# Reading a nanobody interface with a bacterial ferredoxin

The starting design is a nanobody set against a largely helical surface of a bacterial ferredoxin. All structures are model-generated, and the binding effects are predicted from those interfaces rather than measured.

Target sequence: MVSSSMTSQEIEACIKACLDCHQVCTEMVMHCLKQGGEHVEPSHIQAMLDCAEICQTSAHFMLRRSPLHGRTCEVCAEACERCASECGRFDDERMKACADACRTCARACRDAAPIALAA

Starting nanobody: QVQLQESGGGLVQAGGSLRLSCTASGRIDSESSFGWFRQAPGKDREFVAAIRGSSGRTDNAGSVKGRFTISRDNAKNTVYLQMNSLKPEDTAVYYCAARARDPDYPYRWSVYWGQGTQVTVSS

Predicted structure:
């Protein structure tokens, strides 16, 4: 196992970003359903739902300092990048804000995850 | 595809210094995180130092804190490990690692490893 040395500063920033992203993505699903059209494409809705779910899970793992948090942060970063790309396709101000929250969360999750697991 | 090449290893007396370099080629950007790891004969590979892509913050293993400093030069796609006050127990093969975008699925970030460079610290 590769030794992981992560400061509490990265963990705390990531927890905050994940909880914010979870809230934003959850609210944005309802916004998209009201807009219709391209906003309700299955891949778009799926990206927001996946992001919301993994962000909550990642925050919980980090809050209890689970040794598994690095793996959940990796998945969370990937889901958030996909969600940011999907939301960024729209000019809507709420969609742009969602994309920004997702990008912030993805960066925080990459910083909170160890670079490598056991070699 | 990302490739990493370490350099700067060698033989040095205890108390001496070395600077390791790791040059990345391929698709790598300023948000990539880099790390240094080492493996002594008969031991597991261990974390030495990391520099985070997003925040730029660095982190060091306790055994090297105050002695080793990781840094990077994005213009040269190069990461450095300045090793001061070297001790015989620092003898190991040192590996560079980077987290960078998967070329086939850009939402995923993968870890890439260099070939390693030998550092030997004599008494």
């Amino acid at each position: 196992m590769v030794s992981s040395s992560m400061t509490s500063q990265e963990i705390e920033a990531c927890i905050k970003a994940c909880l914010d992203c979870h809230q934003v993505c959850t609210e944005m699903v309802m916004h998209c359903l009201k807009q219709g059209g391209e906003h309700v494409e299955p891949s778009h809705i799926q990206a927001m739902l996946d992001c919301a779910e993994i962000c909550q899970t990642s925050a919980h793992f980090m809050l209890r300092r689970s040794p598994l948090h690095g793996r959940t942060c990796e998945v969370c970063a990937e889901a958030c990048e996909r969600c940011a790309s999907e939301c960024g396709r729209f000019d809507d101000e709420r969609m742009k804000a969602c994309a920004d929250a997702c990008r912030t969360c993805a960066r925080a999750c990459r910083d909170a995850a160890p670079i490598a697991l056991a070699a | 595809q990302v490739q990493l090449q370490e350099s700067g290893g060698g033989l040095v007396q205890a108390g001496g210094s070395l600077r390791l370099s790791c040059t990345a080629s391929g698709r790598i950007d300023s948000e990539s995180s880099f790390g240094w790891f080492r493996q002594a004969p008969g031991k597991d590979r261990e974390f030495v130092a990391a520099i985070r892509g997003s925040s730029g913050r660095t982190d060091n293993a306790g055994s090297v804190k105050g002695r080793f400093t990781i840094s990077r030069d994005n213009a040269k796609n190069t990461v450095y490990l300045q090793m001061n006050s070297l001790k015989p127990e620092d003898t190991a093969v040192y590996y560079c690692a980077a987290r960078a975008r998967d070329p086939d699925y850009p939402y995923r970030w993968s870890v890439y490893w260099g070939q390693g460079t030998q550092v030997t610290v004599s008494s």

Residues are numbered sequentially along each chain, not by an antibody scheme. The nanobody grips with three loops, its CDRs. In CDR1, E31 forms salt bridges with target R107 and R110. CDR2 lies along target Q9, E10 and D111, while CDR3 reaches target E74, E78, E81, R82 and S85. The framework meets both ends of the target chain.

Each candidate mutates the nanobody and is compared with the baseline, the best design so far.

## 1. R99L, Y105N and V111W

Problem: What happens when CDR3 takes R99L, Y105N and V111W together?

Solution: The candidate ranks better and becomes the baseline. L99 rests against target R110, giving up the arginine's salt bridge to E74 and its contacts with P114 and I115. N105 hydrogen-bonds to target E78, where tyrosine only leaned. W111 keeps valine's contact with target I115 and adds A118, while binder F47 and A50 also reach I115. Broader nonpolar contact may outweigh the lost bridge, though no mutation can be credited separately.

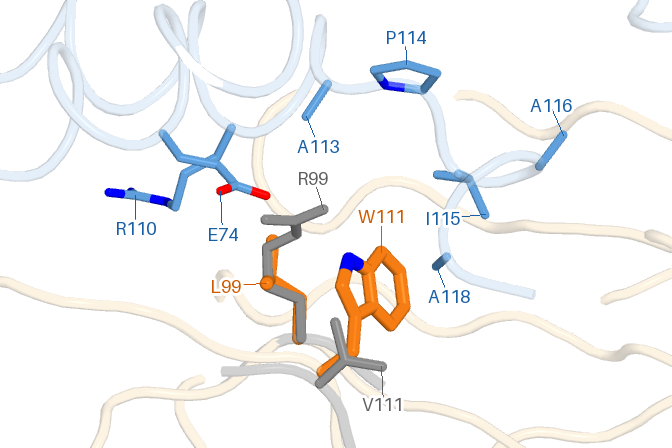
R99L and V111W near target E74, R110, I115 and A118, with old side chains gray, new ones orange and target residues blue. The close-ups each come from a single predicted structure, whose polar contacts are dashed; a bond that most other predictions lack is treated as absent in the text.

## 2. S33K

Problem: How does S33K, a longer, positive side chain in CDR1, fare?

Solution: It ranks worse. Serine only grazes target D111. Lysine hydrogen-bonds to the backbone of target R110, but binder F37, R52 and L99 lose contact with A119, D111 and R110, respectively. The new bond seems to come at the expense of the surrounding fit.

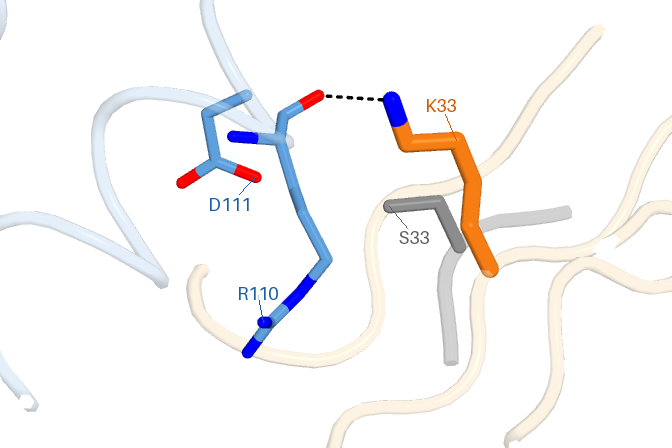
S33K beside target R110 and D111.

## 3. Y107T

Problem: In CDR3, what does Y107T do by exchanging one hydroxyl-bearing side chain for another?

Solution: The candidate ranks far lower. Tyrosine lies across target E81, R82 and S85 and hydrogen-bonds to S85. Threonine still meets E81 and R82 but loses S85, and binder N105 loses its bond to E78. A hydroxyl evidently needs enough reach to be useful here.

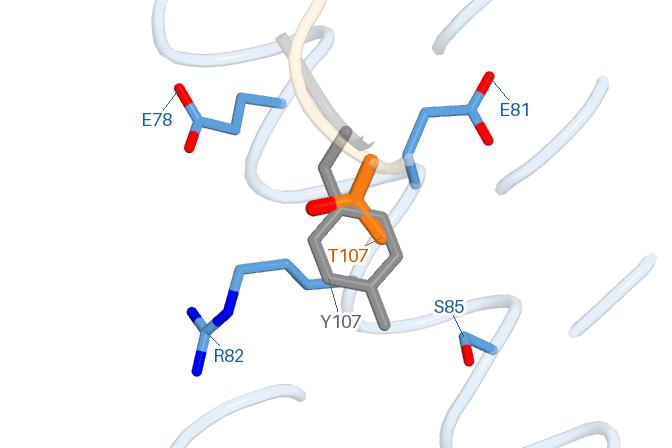
Y107T with target E78, E81, R82 and S85.

## 4. G53R, D59P and Y107W

Problem: What follows from G53R and D59P in CDR2, combined with Y107W in CDR3?

Solution: The set is computed to be highly unfavorable, and the model cannot place the nanobody reliably. In the baseline, G53 skims target D111, D59 rests on M6, and Y107 bonds to S85. Added bulk or proline's rigid backbone could each disturb that arrangement, but the cause is unresolved.

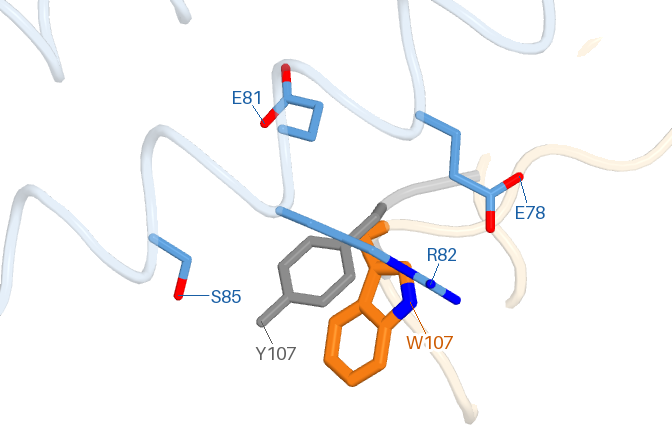
Y107W with target E78, E81, R82 and S85.

## 5. E31W, R52N and Y107W

Problem: How does Y107W fare alongside E31W in CDR1 and R52N in CDR2?

Solution: This candidate ranks far worse, with an uncertain binding geometry. It removes the glutamate that pairs with target R107 and R110, shortens the side chain lying against D111, and replaces the tyrosine bonded to S85. Both candidates carrying Y107W rank poorly, but neither tests it alone.

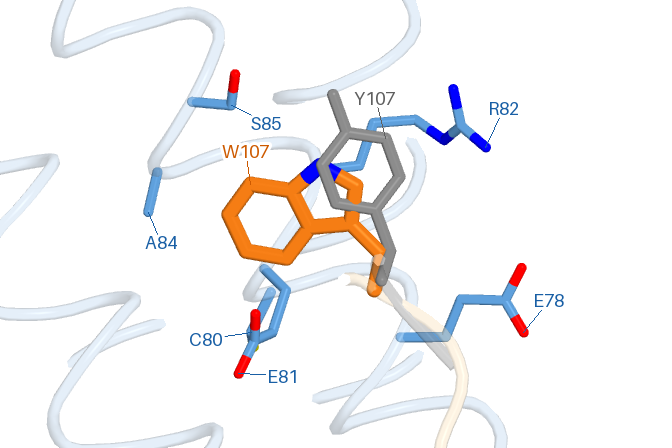
Y107W, superimposed on the baseline pose, near target E81, R82 and S85.

## 6. Y107Q and R108K

Problem: What is the effect of the neighboring CDR3 mutations Y107Q and R108K?

Solution: The pair ranks lower. Glutamine keeps the hydrogen bond to target S85 and the contact with R82, but leaves E81. Lysine touches target E78 without arginine's salt bridge. Preserving a hydrogen bond and a positive charge apparently does not replace the fit of the original side chains.

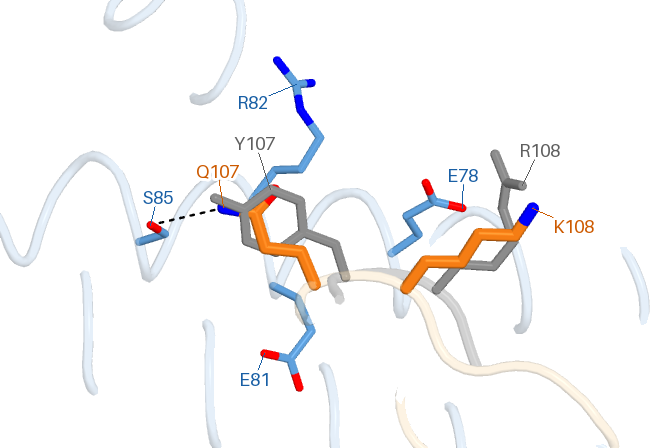
Y107Q and R108K facing target E78, E81, R82 and S85.

## 7. S55R and R108Q

Problem: What if CDR2 gains an arginine through S55R while CDR3 loses one through R108Q?

Solution: The result ranks far worse. Serine brushes target E10 and D111, yet arginine finds no lasting partner despite those nearby acids. Q108 only grazes target E78, and binder Y107's new contact there does not rescue the candidate. The lost salt bridge is a plausible contributor.

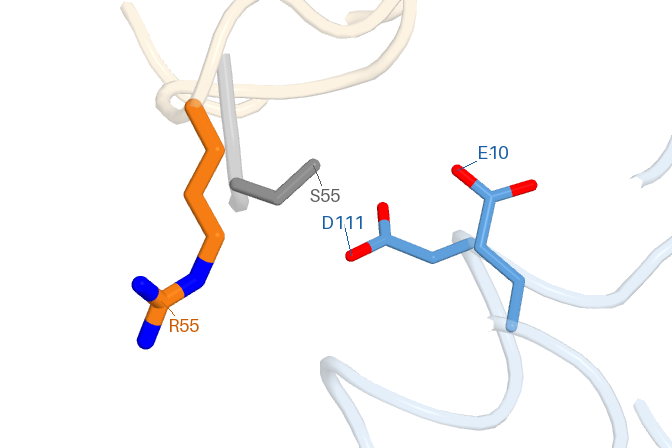
S55R near target E10 and D111.

## 8. W109Y

Problem: How does the aromatic exchange W109Y in CDR3 compare?

Solution: It ranks about the same, so the baseline stays. Tyrosine keeps tryptophan's contact with target R110 but not its hydrogen bond to E81. Binder R101 loses its salt bridge to E81, binder Y107 loses its bond to S85, and binder E31 sits near the like-charged E81. These contacts do not explain the unchanged ranking.

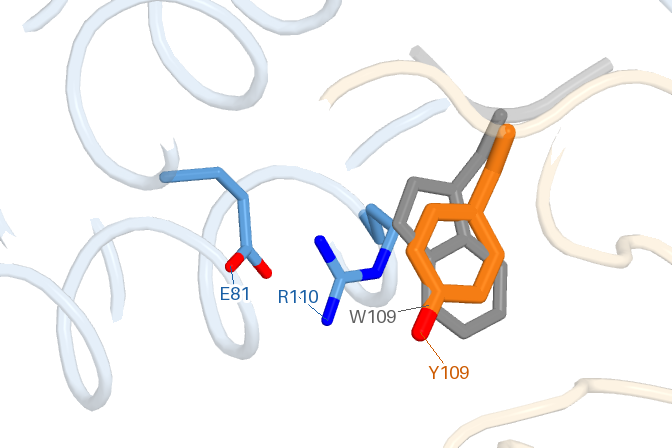
W109Y with target E81 and R110.

## 9. R108Y

Problem: What does R108Y, a ring in place of a charge in CDR3, do on its own?

Solution: The mutation is computed to be strongly unfavorable. Arginine's salt bridge to target E78 disappears, and tyrosine makes only glancing contact with E74 and E78. This single change suggests that the acidic patch favors a long, positive partner, consistent with the candidates carrying glutamine or the shorter lysine.

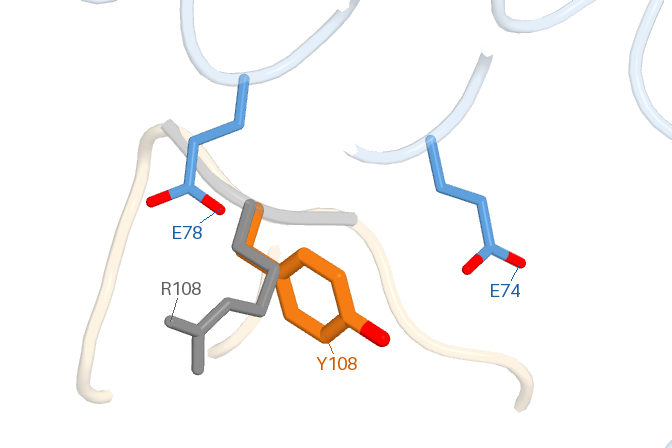
R108Y beside target E74 and E78.

## 10. S33I, S54D and R108W

Problem: What comes of S33I in CDR1, S54D in CDR2 and R108W in CDR3?

Solution: The candidate ranks far lower and has no dependable docked structure. The baseline's serines sit by target D111 and R107, respectively. Aspartate might complement R107, but it also brings negative charge toward D111, and tryptophan cannot form a salt bridge with E78. The separate effects remain unknown.

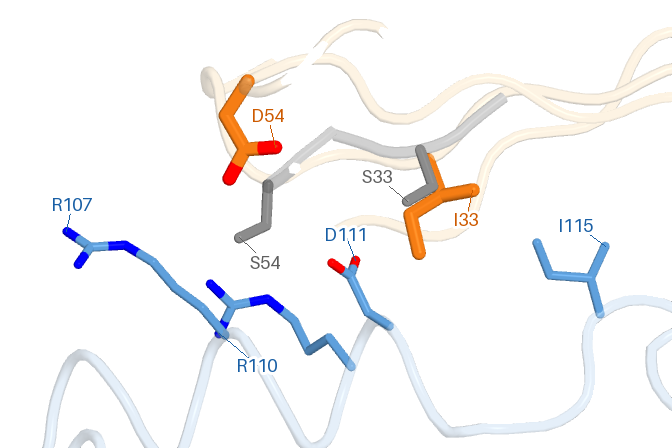
S33I and S54D, overlaid on the baseline pose, with target R107, R110, D111 and I115.

## 11. S54Y and S55N

Problem: What happens when adjacent CDR2 serines change through S54Y and S55N?

Solution: The pair ranks higher and is carried forward as the baseline. Y54 keeps serine's contact with target R107, and N55 hydrogen-bonds to E10, which serine only brushed. Both new residues bond to target D111 through their backbones. A ring suits arginine's flat end and an amide can donate to an acid, so both may help.

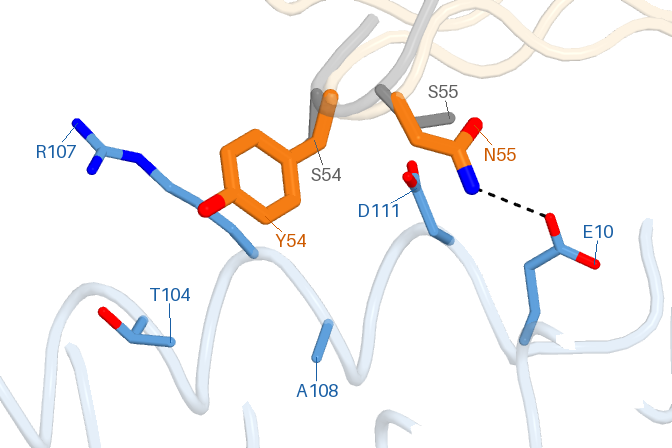
S54Y and S55N with target E10, R107 and D111.

## 12. R52K, L99W and P106N

Problem: How does R52K in CDR2 fare with L99W and P106N in CDR3?

Solution: The combination ranks far worse, and its placement on the target is uncertain. Baseline R52 forms a salt bridge with target E10 and bonds to the D111 backbone, a span lysine may struggle to match. Tryptophan could crowd leucine's site at target R110, and replacing P106, which skims E81, could loosen the loop. None of these possibilities is isolated.

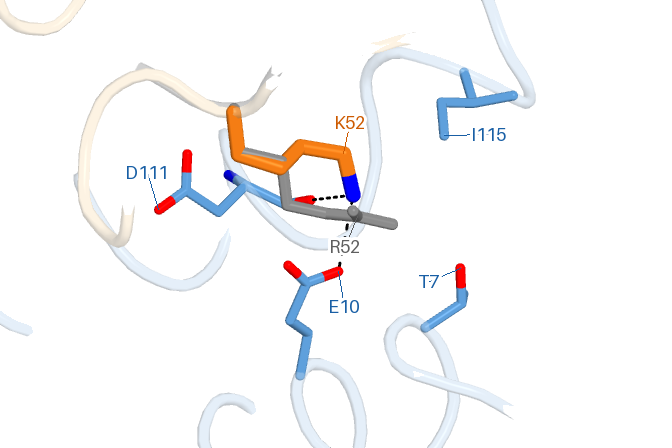
R52K among target T7, E10, D111 and I115.

## 13. G35M

Problem: What does G35M do by adding a side chain at the end of CDR1?

Solution: It ranks far better and becomes the baseline. Glycine has no consistent partner, whereas methionine nestles against target P114, L117 and A118. The nanobody shifts: its F37 gains L117, F47 gains A118, and R57 hydrogen-bonds to T7, while contacts with A119, A116 and I115 are lost. The flexible, nonpolar side chain probably fills empty space and allows a closer fit.

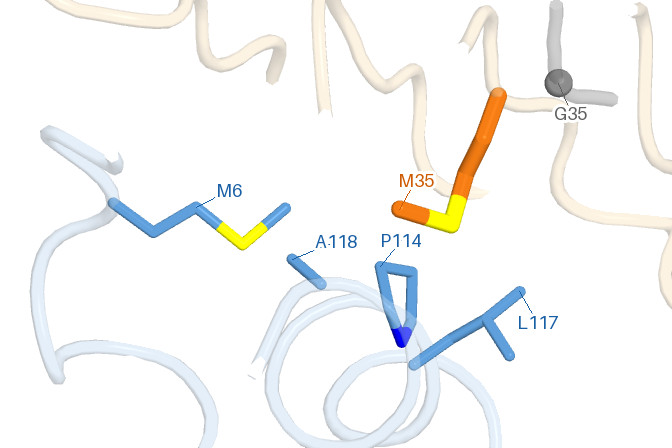
G35M with target M6, P114, L117 and A118.

## 14. R52F, N55H and R57G

Problem: What results from remodeling CDR2 with R52F, N55H and R57G?

Solution: These mutations are computed to be very unfavorable together. F52 meets target D111, P114 and I115, and H55 hydrogen-bonds to E10 and D111. However, both arginine salt bridges to E10 vanish. G57 also gives up target T7 and Q9, merely skimming M6, and binder F37, F47 and D59 lose contacts. The new interactions seem a poor substitute for the charged network.

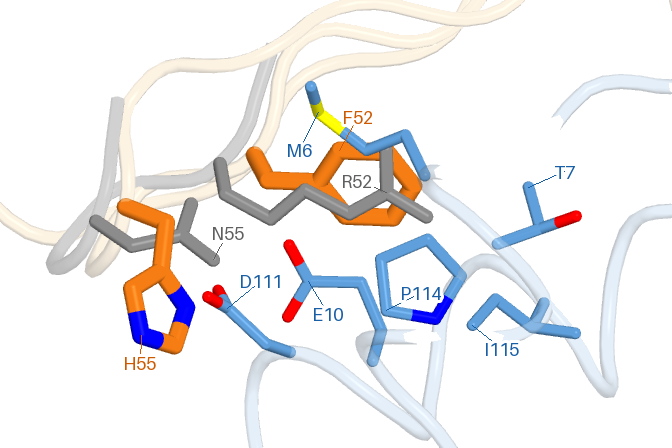
R52F and N55H near target E10, D111, P114 and I115.

## 15. R57S and W111T

Problem: How do the smaller side chains of R57S in CDR2 and W111T in CDR3 compare?

Solution: The candidate ranks far lower, with no reliable arrangement of the complex. Baseline R57 engages target T7, Q9 and E10, while W111 covers A113, P114 and L117. Shortening both probably removes support from separate parts of the interface, in unknown shares.

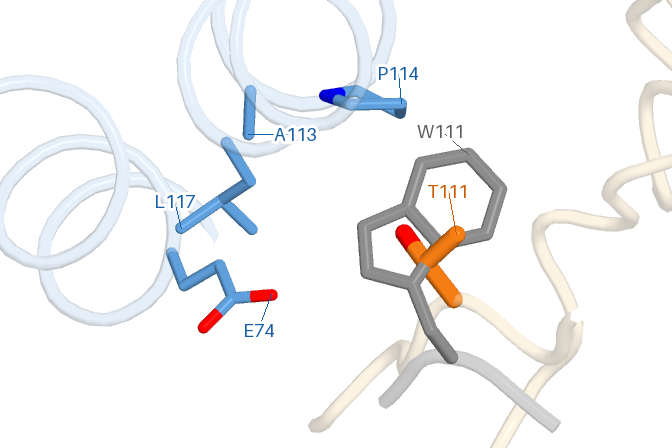
W111T with target E74, A113, P114 and L117.

## 16. N55P

Problem: What is the effect of N55P alone in CDR2?

Solution: It ranks far worse, and the model settles on no trustworthy pose. Asparagine bonds to target E10 and, through its backbone, to D111. Proline has neither a side-chain amide nor a backbone NH, and it restricts the loop's shape, so it likely disrupts both bonds.

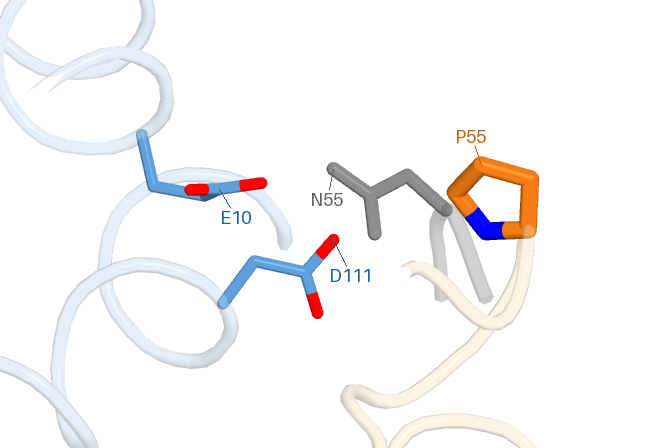
N55P, placed on the baseline pose, beside target E10 and D111.

## What this target wants

The best design is candidate 13, carrying G35M, S54Y, S55N, R99L, Y105N and V111W. It ranks far better than the start, and its interface is confidently predicted.

Final nanobody: QVQLQESGGGLVQAGGSLRLSCTASGRIDSESSFMWFRQAPGKDREFVAAIRGYNGRTDNAGSVKGRFTISRDNAKNTVYLQMNSLKPEDTAVYYCAALARDPDNPYRWSWYWGQGTQVTVSS

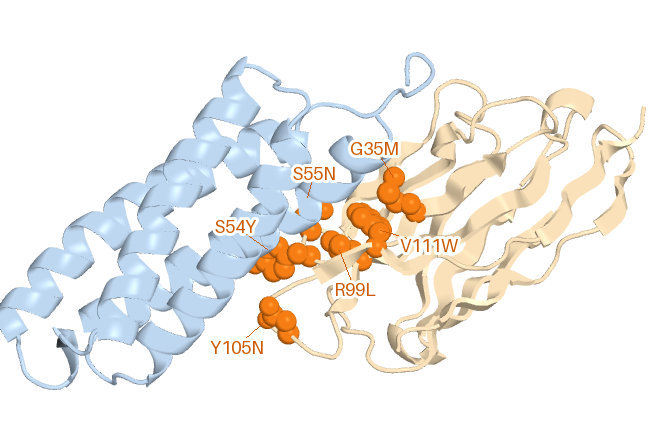
The final complex, with the target pale blue, the nanobody pale orange and mutated side chains as orange spheres.

The predictions favor nonpolar coverage of target P114, L117 and A118, supplied by binder M35, F37, F47, W111 and W113. Methionine at 35 is the clearest individual gain.

Around target E10 and D111, they favor arginines at binder 52 and 57, with Y54 and N55 offering backbone hydrogen bonds, although the evidence comes mostly from combined mutations. Target R107 and R110 are met by an acid at binder 31, with L99 and an aromatic residue at 109 against R110.

Along target E78 to S85, the favored binder has R101 paired with E81, N105 bonded to E78, and a tyrosine at 107 that reaches S85. Arginine is preferred at 108, though the final model shows it touching E78 without a salt bridge.

The predictions argue against lysine at binder 33, proline at 55, threonine at 107 and tyrosine at 108, and against stripping the CDR2 arginines. A nearby opposite charge is not enough: the favored side chains also fit the space and leave their neighbors' main contacts in place.